Reading a minibinder interface, variant by variant

A tryptophan, the only one in the target's sequence, sits in a helical stretch alongside a tyrosine and two phenylalanines. The site around it also offers methionines, lysines and an arginine. The target is a protein from Photorhabdus luminescens subsp. laumondii TTO1, encoded in genome segment 12/17, and the binder is a three-helix minibinder of 81 residues.

Target sequence: MSLIYIRLYINKIVVRNVSTGKEVSGTPDTPFTTSRLLLGQMIPAMFLLKKLIKKVRKNTWYNFFLSNHHVIIQPMEMNEGGHSQVEFRAYIDLAKSITSSQKVNLCSPRSQPLSDNEIRQILSSNSLFRHNN

Starting binder: DDPDKMGPYQKIFALMMATDDYEDDPDSVSLDELRVILVIARRLRDSSERDGDVPADFLALARQLVVFFAKAVAKKEAELN

This is the structural model for those sequences.
């Protein structure tokens, strides 16, 4: 199972494959951030995300199209004043574009990245609850 | 998996990735797989054209994907005959 951590910055995306430790970042050819919205233009963000996912997948592209990975997405900038429900929906929709599974977590906005251990603890709490029976 | 349970952004992203995989190694994608991909692309285009709220750049991309995979199928068919 692949574990993908996506961080959204102003016209920048960082993708970390937590399972392999590979991390890449990039800027879009066409801006996705507007004056009001961190993720204002979905298609430009998807083109950038496609390029980054291609760089972090190891030898099997099937793992990113279908069902076997968990995606965590987190807004890292434009956090003052909070984010609207429309903005949270956009972040979730971007993460859902790379998986057919319903294993998407939107993490609360913060300025510092989650560590790999924090990410694994988020998933462990859900997994341990299901396995104790 | 069942493409009918995928949202439109999941479908278009999967089709975008399939274009890259085909261009990088055309032999990695069989004719039968290309035909399935083309059916998915056509369904996405048709549903996007019916939906009045679809962004213009999304619809343009959906149409371009149909053109791409129609050409890919025709080329693979010619190679196998």
């Amino acid at each position: 199972m692949s574990l993908i951590y996506i961080r959204l910055y102003i016209n920048k995306i960082v993708v970390r494959n937590v399972s392999t430790g590979k991390e890449v970042s990039g800027t879009p050819d066409t801006p996705f951030t507007t004056s009001r919205l961190l993720l204002g233009q979905m298609i430009p963000a998807m083109f950038l995300l496609k390029k980054l996912i291609k760089k972090v997948r190891k030898n099997t592209w099937y793992n990113f199209f279908l069902s076997n990975h968990h995606v965590i997405i987190q807004p890292m900038e434009m956090n003052e004043g909070g984010h609207s429900q429309v903005e949270f929906r956009a972040y979730i929709d971007l993460a859902k574009s790379i998986t057919s599974s319903q294993k998407v977590n939107l993490c609360s906005p913060r300025s510092q990245p989650l560590s790999d251990n924090e990410i694994r603890q988020i998933l462990s709490s859900n997994s341990l609850f299901r396995h104790n029976n | 998996d069942d493409p009918d349970k995928m949202g439109p952004y999941q479908k278009i992203f999967a089709l975008m990735m399939a274009t890259d995989d085909y261009e990088d190694d055309p032999d990695s994608v069989s004719l039968d797989e290309l035909r399935v991909i083309l059916v998915i692309a056509r369904r996405l285009r048709d549903s996007s054209e019916r939906d009045g709220d679809v962004p213009a750049d999304f619809l343009a991309l959906a149409r371009q994907l149909v053109v791409f995979f129609a050409k890919a199928v025709a080329k693979k068919e010619a190679e196998l005959n």

All structures and outcomes here are computed, and only experiments could confirm them. Each variant is built on and compared with the current lead, initially the starting binder.

What happens with serine in place of both Tyr9 and Gln10, in the binder's first helix?

Prediction: The variant ranks worse. In the current lead, Tyr9 rests on target Met42 and Met46, while Gln10 hydrogen-bonds to the target backbone at Lys96 and Thr99. Serines may be too short for these jobs, but the variant has no reliable pose to inspect.

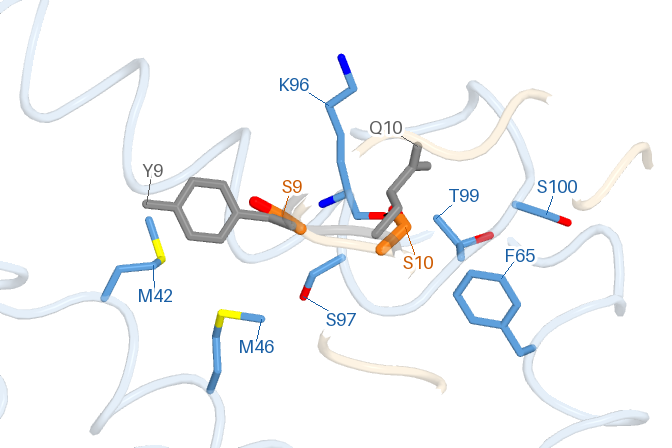
Serine in place of binder Tyr9 and Gln10 near target Met42, Met46, Lys96 and Thr99, with old side chains gray, new ones orange and target residues blue. Dashes in these pictures mark polar contacts in a single prediction; the text counts only contacts that most of the models share.

How does the same helix fare with tyrosine in place of Gln10 and aspartate in place of Met17?

Prediction: This pair ranks worse. It replaces the backbone-binding amide of Gln10 and a methionine that lies against target Lys50. The binder cannot be placed with confidence, and neither mutation can be blamed alone.

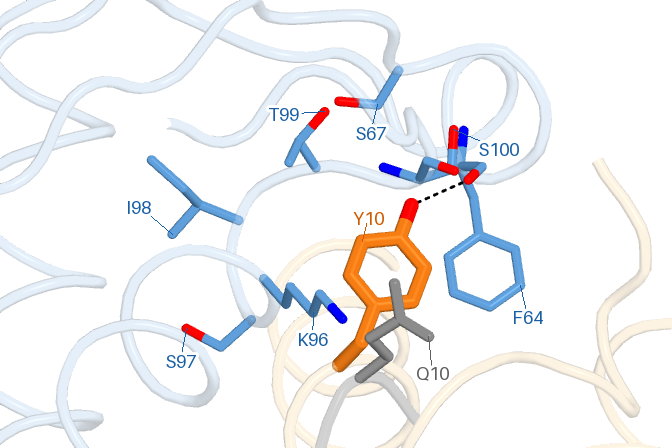
Tyrosine in place of binder Gln10, near target Lys96, Ser97 and Thr99.

What about alanine in place of Ile37, in the second helix?

Prediction: The modelled interface improves greatly, and this variant becomes the current lead. Ile37 has no consistent target contact, whereas Ala37 sits against target Trp61. Binder Met17 shifts from target Lys50 to Phe64, binder Asp20 reaches target Lys54, and binder Asp21 gains a hydrogen bond to the Trp61 backbone, although Gln10 loses its bond to target Lys96. The smaller side chain probably makes room for the tryptophan ring.

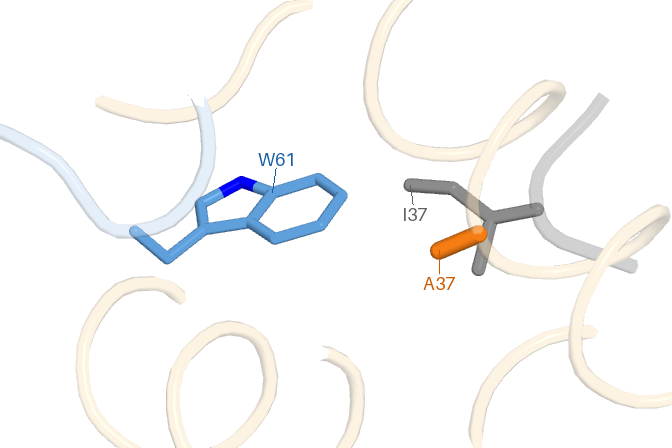
Alanine in place of binder Ile37, beside target Trp61.

With Ala37 kept, what follows from arginine in place of Gln10 and alanine in place of the third helix's Leu61?

Prediction: The modelled interface deteriorates. Arg10 trades the hydrogen bond to target Thr99 for bonds to Asn68 and the backbone of Phe65 and Ser67. Binder Ala61, however, no longer reaches target Ile43 and Phe47 as the leucine does. The lost hydrophobic packing may outweigh the new bonds, though the two mutations are not tested apart.

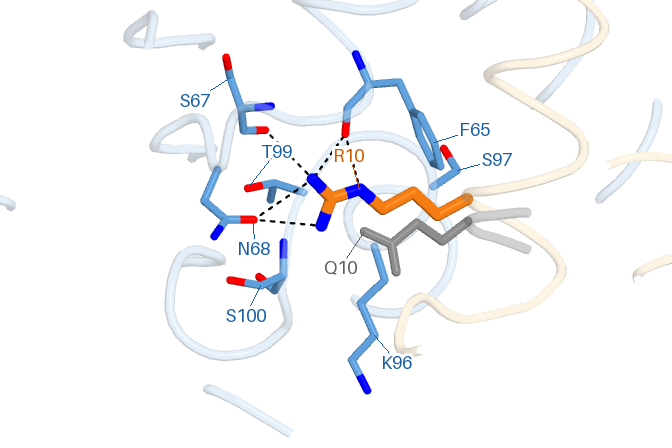
Arginine in place of binder Gln10, near target Phe65, Ser67, Asn68 and Thr99.

How does phenylalanine in place of Ala18, in the first helix, compare?

Prediction: It ranks far worse. Ala18 lies directly against target Trp61, so a bulky ring here plausibly takes space the tryptophan needs. No dependable pose emerges to confirm this.

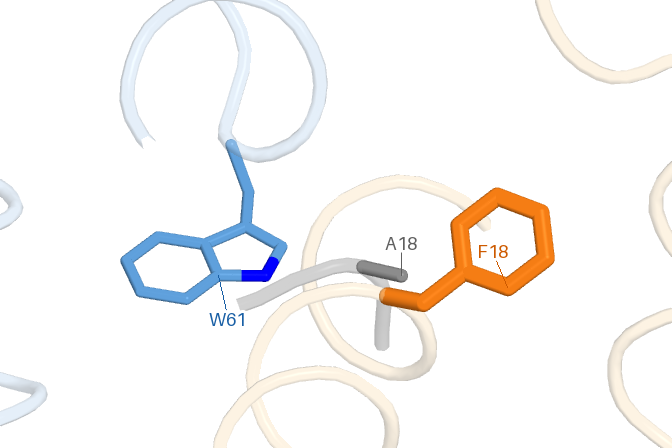
Phenylalanine in place of binder Ala18, beside target Trp61.

What if the binder has arginine in place of Ala18 and phenylalanine in place of Leu61?

Prediction: The modelled interface deteriorates sharply. Binder Phe61 keeps the leucine's partners, target Ile43 and Phe47, but Arg18 loses the contact with target Trp61. Binder Asp21 also gives up its salt bridge to target Arg57 and its bond to the Trp61 backbone. Crowding at position 18 would fit both large replacements, although Phe61 may contribute.

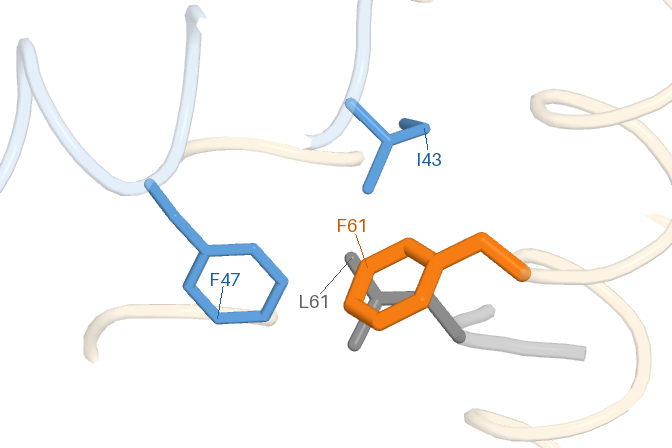
Phenylalanine in place of binder Leu61, near target Ile43 and Phe47.

What does lysine in place of Tyr9 do?

Prediction: The design ranks far worse. In the current lead, Tyr9 touches target Met42, Met46 and Asp93, and lysine loses Met46. A slender, charged chain is probably a poor substitute for a broad ring over methionines. A new salt bridge from binder Asp21 to target Lys54 does not make up the difference.

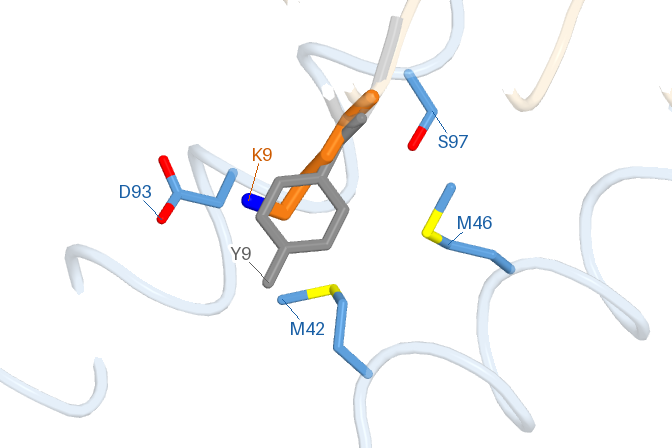
Lysine in place of binder Tyr9, near target Met42, Met46 and Asp93.

And isoleucine in place of Tyr9?

Prediction: This variant ranks worse. Ile9 meets target Met46, Asp93 and Ser97 but misses Met42, and binder Gln10 loses its bond to the backbone of target Thr99. Hydrophobic character alone seems insufficient, since only the tyrosine is seen spanning both methionines.

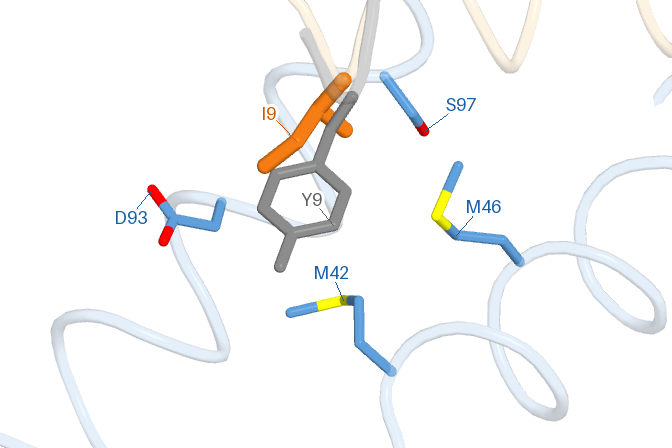
Isoleucine in place of binder Tyr9, near target Met42, Met46, Asp93 and Ser97.

What comes of asparagine in place of Gln10?

Prediction: The ranking is essentially unchanged, and the current lead keeps Gln10. The shorter amide bonds to the target backbone at Lys96 and Ser97 instead of Thr99, and no longer touches Phe65. The substitute bonds may offset what is lost.

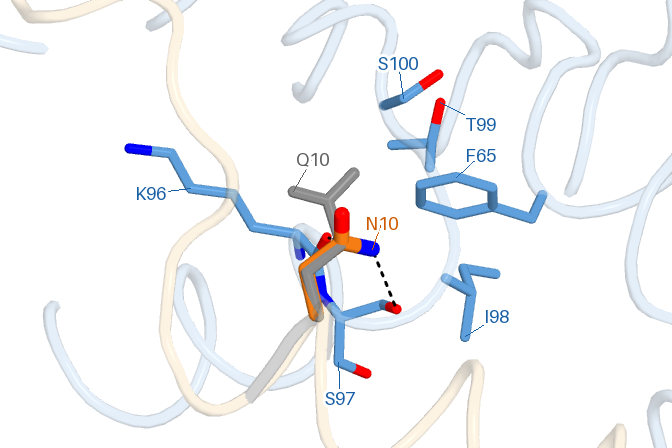
Asparagine in place of binder Gln10, near target Lys96, Ser97 and Thr99.

How does the first helix respond to tyrosine in place of Met17?

Prediction: The modelled interface deteriorates severely. Met17 nestles among target Arg57, Trp61, Phe64 and Phe65. Tyrosine adds contacts with target Lys50 and Lys54 and hydrogen-bonds to Arg57, but loses Phe65. A rigid ring may fit this aromatic pocket less well than a flexible methionine, even while touching more of the target.

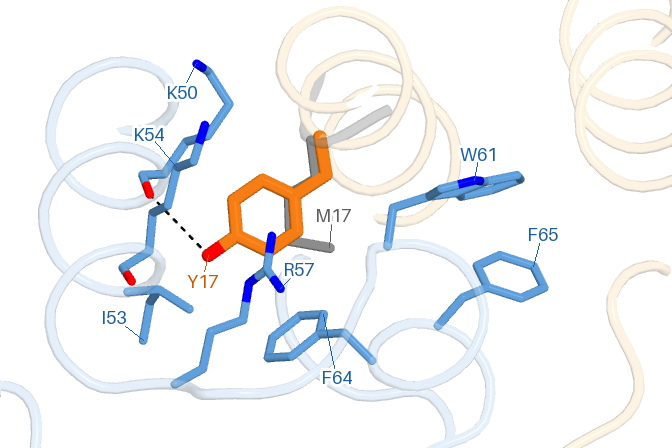
Tyrosine in place of binder Met17, among target Lys50, Arg57, Trp61, Phe64 and Phe65.

What about glutamine in place of Met17?

Prediction: It ranks worse. Gln17 hydrogen-bonds to target Arg57 but abandons the packing against Trp61, Phe64 and Phe65. Glutamine resembles methionine in length and flexibility, which suggests that nonpolar character matters here too.

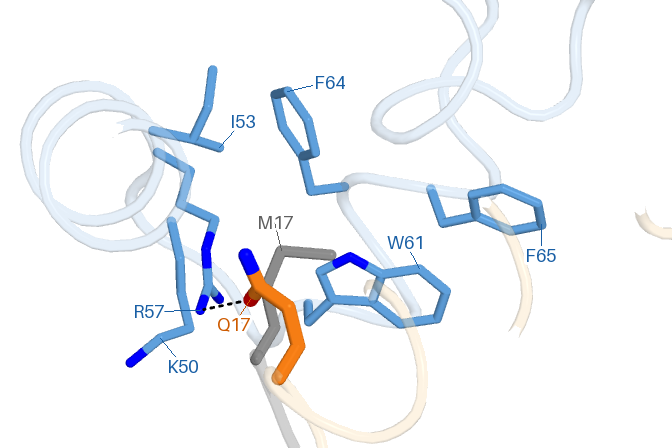
Glutamine in place of binder Met17, near target Arg57, Trp61, Phe64 and Phe65.

Where does a variant with phenylalanine in place of Met17 and leucine in place of Asp20 stand?

Prediction: It ranks far worse, with no trustworthy pose. Leucine cannot reproduce the salt bridge from Asp20 to target Lys50, and phenylalanine may fit the methionine's pocket poorly. Either or both could be responsible.

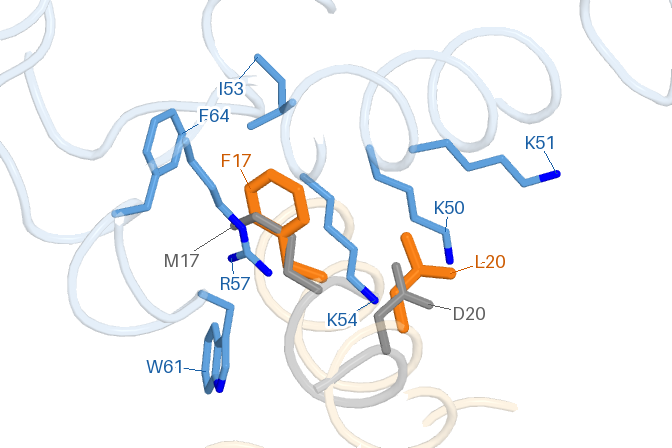
Phenylalanine in place of binder Met17 and leucine in place of Asp20, near target Lys50, Lys54, Arg57 and Trp61.

What happens with leucine in place of both Asp1, in the binder's opening loop, and Ile12, in its first helix?

Prediction: The modelled interface improves, and both mutations join the current lead. Asp1 only grazes target Asn68 and Ser100, whereas Leu1 lies against target Trp61, Tyr62 and Phe65, with its own backbone hydrogen-bonded to Tyr62. Binder Glu33 also meets that tyrosine, while Leu12 keeps the isoleucine's contact with target Met46. Covering the aromatic cluster is a plausible source of the gain, but neither leucine is tested alone.

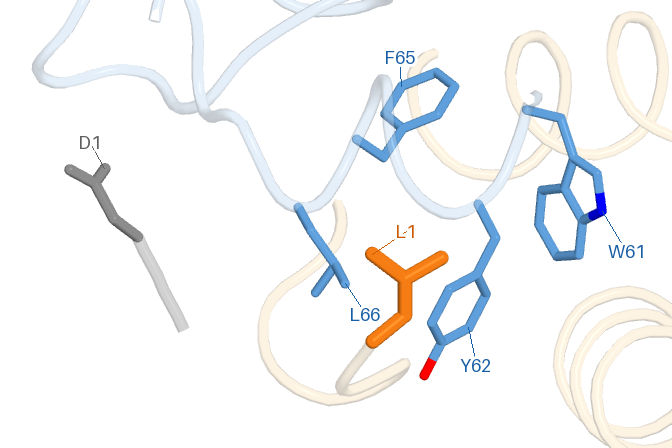
Leucine in place of binder Asp1, with the old binder laid onto the new pose, near target Trp61, Tyr62, Phe65 and Leu66.

What is the effect of tyrosine in place of Leu65, in the binder's third helix?

Prediction: The variant ranks better and becomes the current lead. Leu65 makes no lasting target contact, and Tyr65 just brushes target Phe47. Binder Leu61 regains a contact with target Ile43 that the previous variant lost. These small changes do not fully explain the gain.

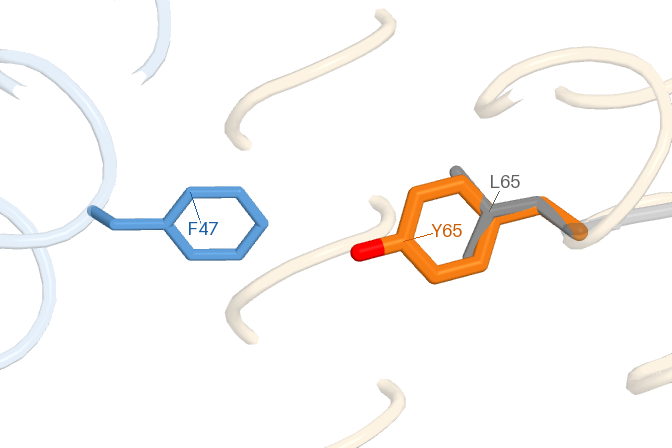
Tyrosine in place of binder Leu65, near target Phe47.

Back in the first helix, how does glutamine in place of Met16 fare?

Prediction: The modelled interface deteriorates. Met16 lies across target Met46, Phe47 and Lys50, and glutamine keeps only the latter two. A polar amide is probably less suited to the greasy surface of Met46.

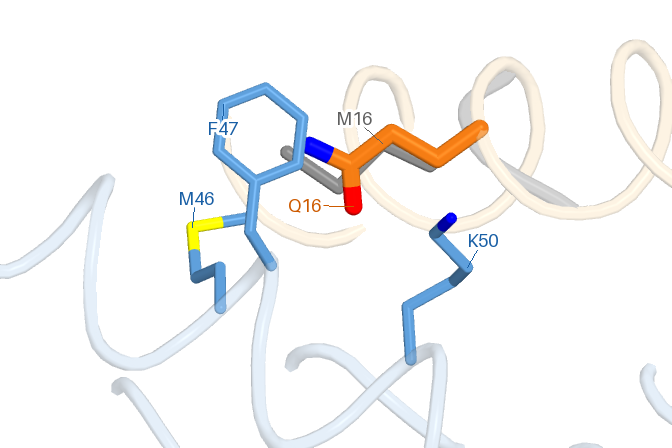
Glutamine in place of binder Met16, near target Met46, Phe47 and Lys50.

And valine in place of Met16?

Prediction: This one ranks far worse. Valine also keeps target Phe47 and Lys50 and loses Met46, so the contacts do not explain the larger drop. Its short reach and its branching next to the backbone, which helices disfavor, may both count.

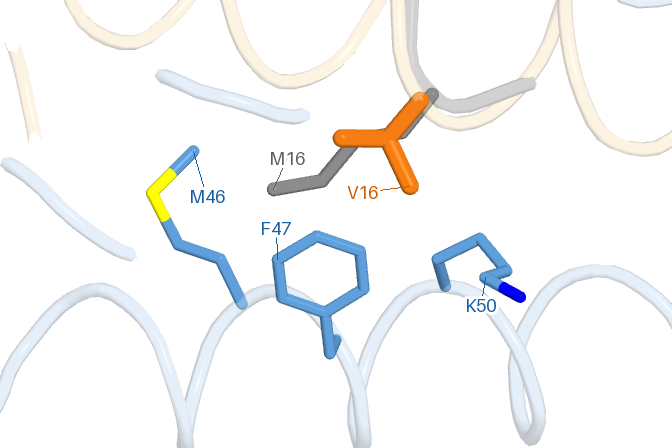
Valine in place of binder Met16, near target Met46, Phe47 and Lys50.

What if aspartate in place of Gln10 accompanies valine in place of Met16?

Prediction: The pair ranks far worse and yields no convincing pose. In the current lead, Gln10 rests against target Phe65 and Ser97, where a negative charge may be unwelcome. Valine alone already causes a large drop, however, so the aspartate's share is unknown.

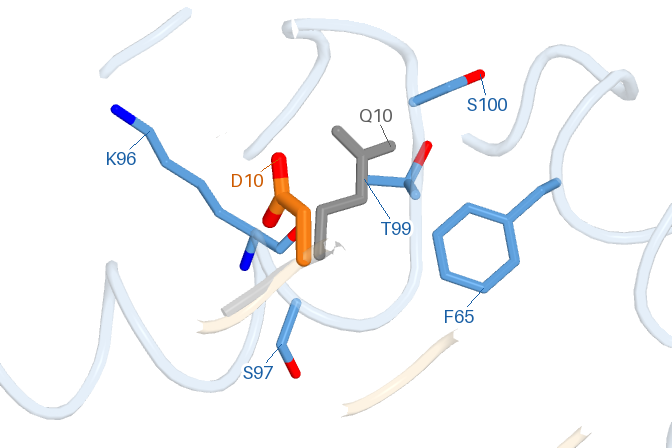
Aspartate in place of binder Gln10, near target Phe65, Lys96 and Ser97.

The best design overall carries leucine in place of Asp1 and Ile12, alanine in place of Ile37 and tyrosine in place of Leu65. It ranks far better than the starting binder, and its interface is predicted with confidence.

Final binder: LDPDKMGPYQKLFALMMATDDYEDDPDSVSLDELRVALVIARRLRDSSERDGDVPADFLALARQYVVFFAKAVAKKEAELN

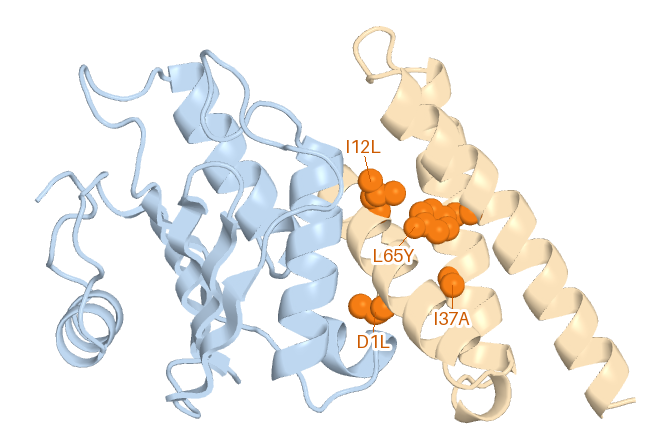
The whole final complex, with the target pale blue, the binder pale orange and the side chains that differ from the start as orange spheres.

For this target, the predictions favor a largely hydrophobic face on the binder's first helix. Tyr9 spans target Met42 and Met46, Met16 covers target Met46 and Phe47, and Met17 fits among target Trp61, Phe64 and Phe65. Binder Phe13, never varied, lies between these patches, and position 10 accepts either glutamine or asparagine. Along the edge, binder Asp20, Asp21 and Asp24 pair with target Lys50, Arg57 and Lys54 respectively, though none is tested alone.

Around the target's tryptophan, the predictions favor leaving room, with alanine at binder positions 18 and 37. They also favor Leu1 over the aromatic cluster, tested together with Leu12, and on the third helix Tyr65 beside a Leu61 that covers target Ile43 and Phe47. They argue against bulk at binder position 18, losing the ring at 9, polar or short branched side chains at 16, and polar or aromatic ones at 17.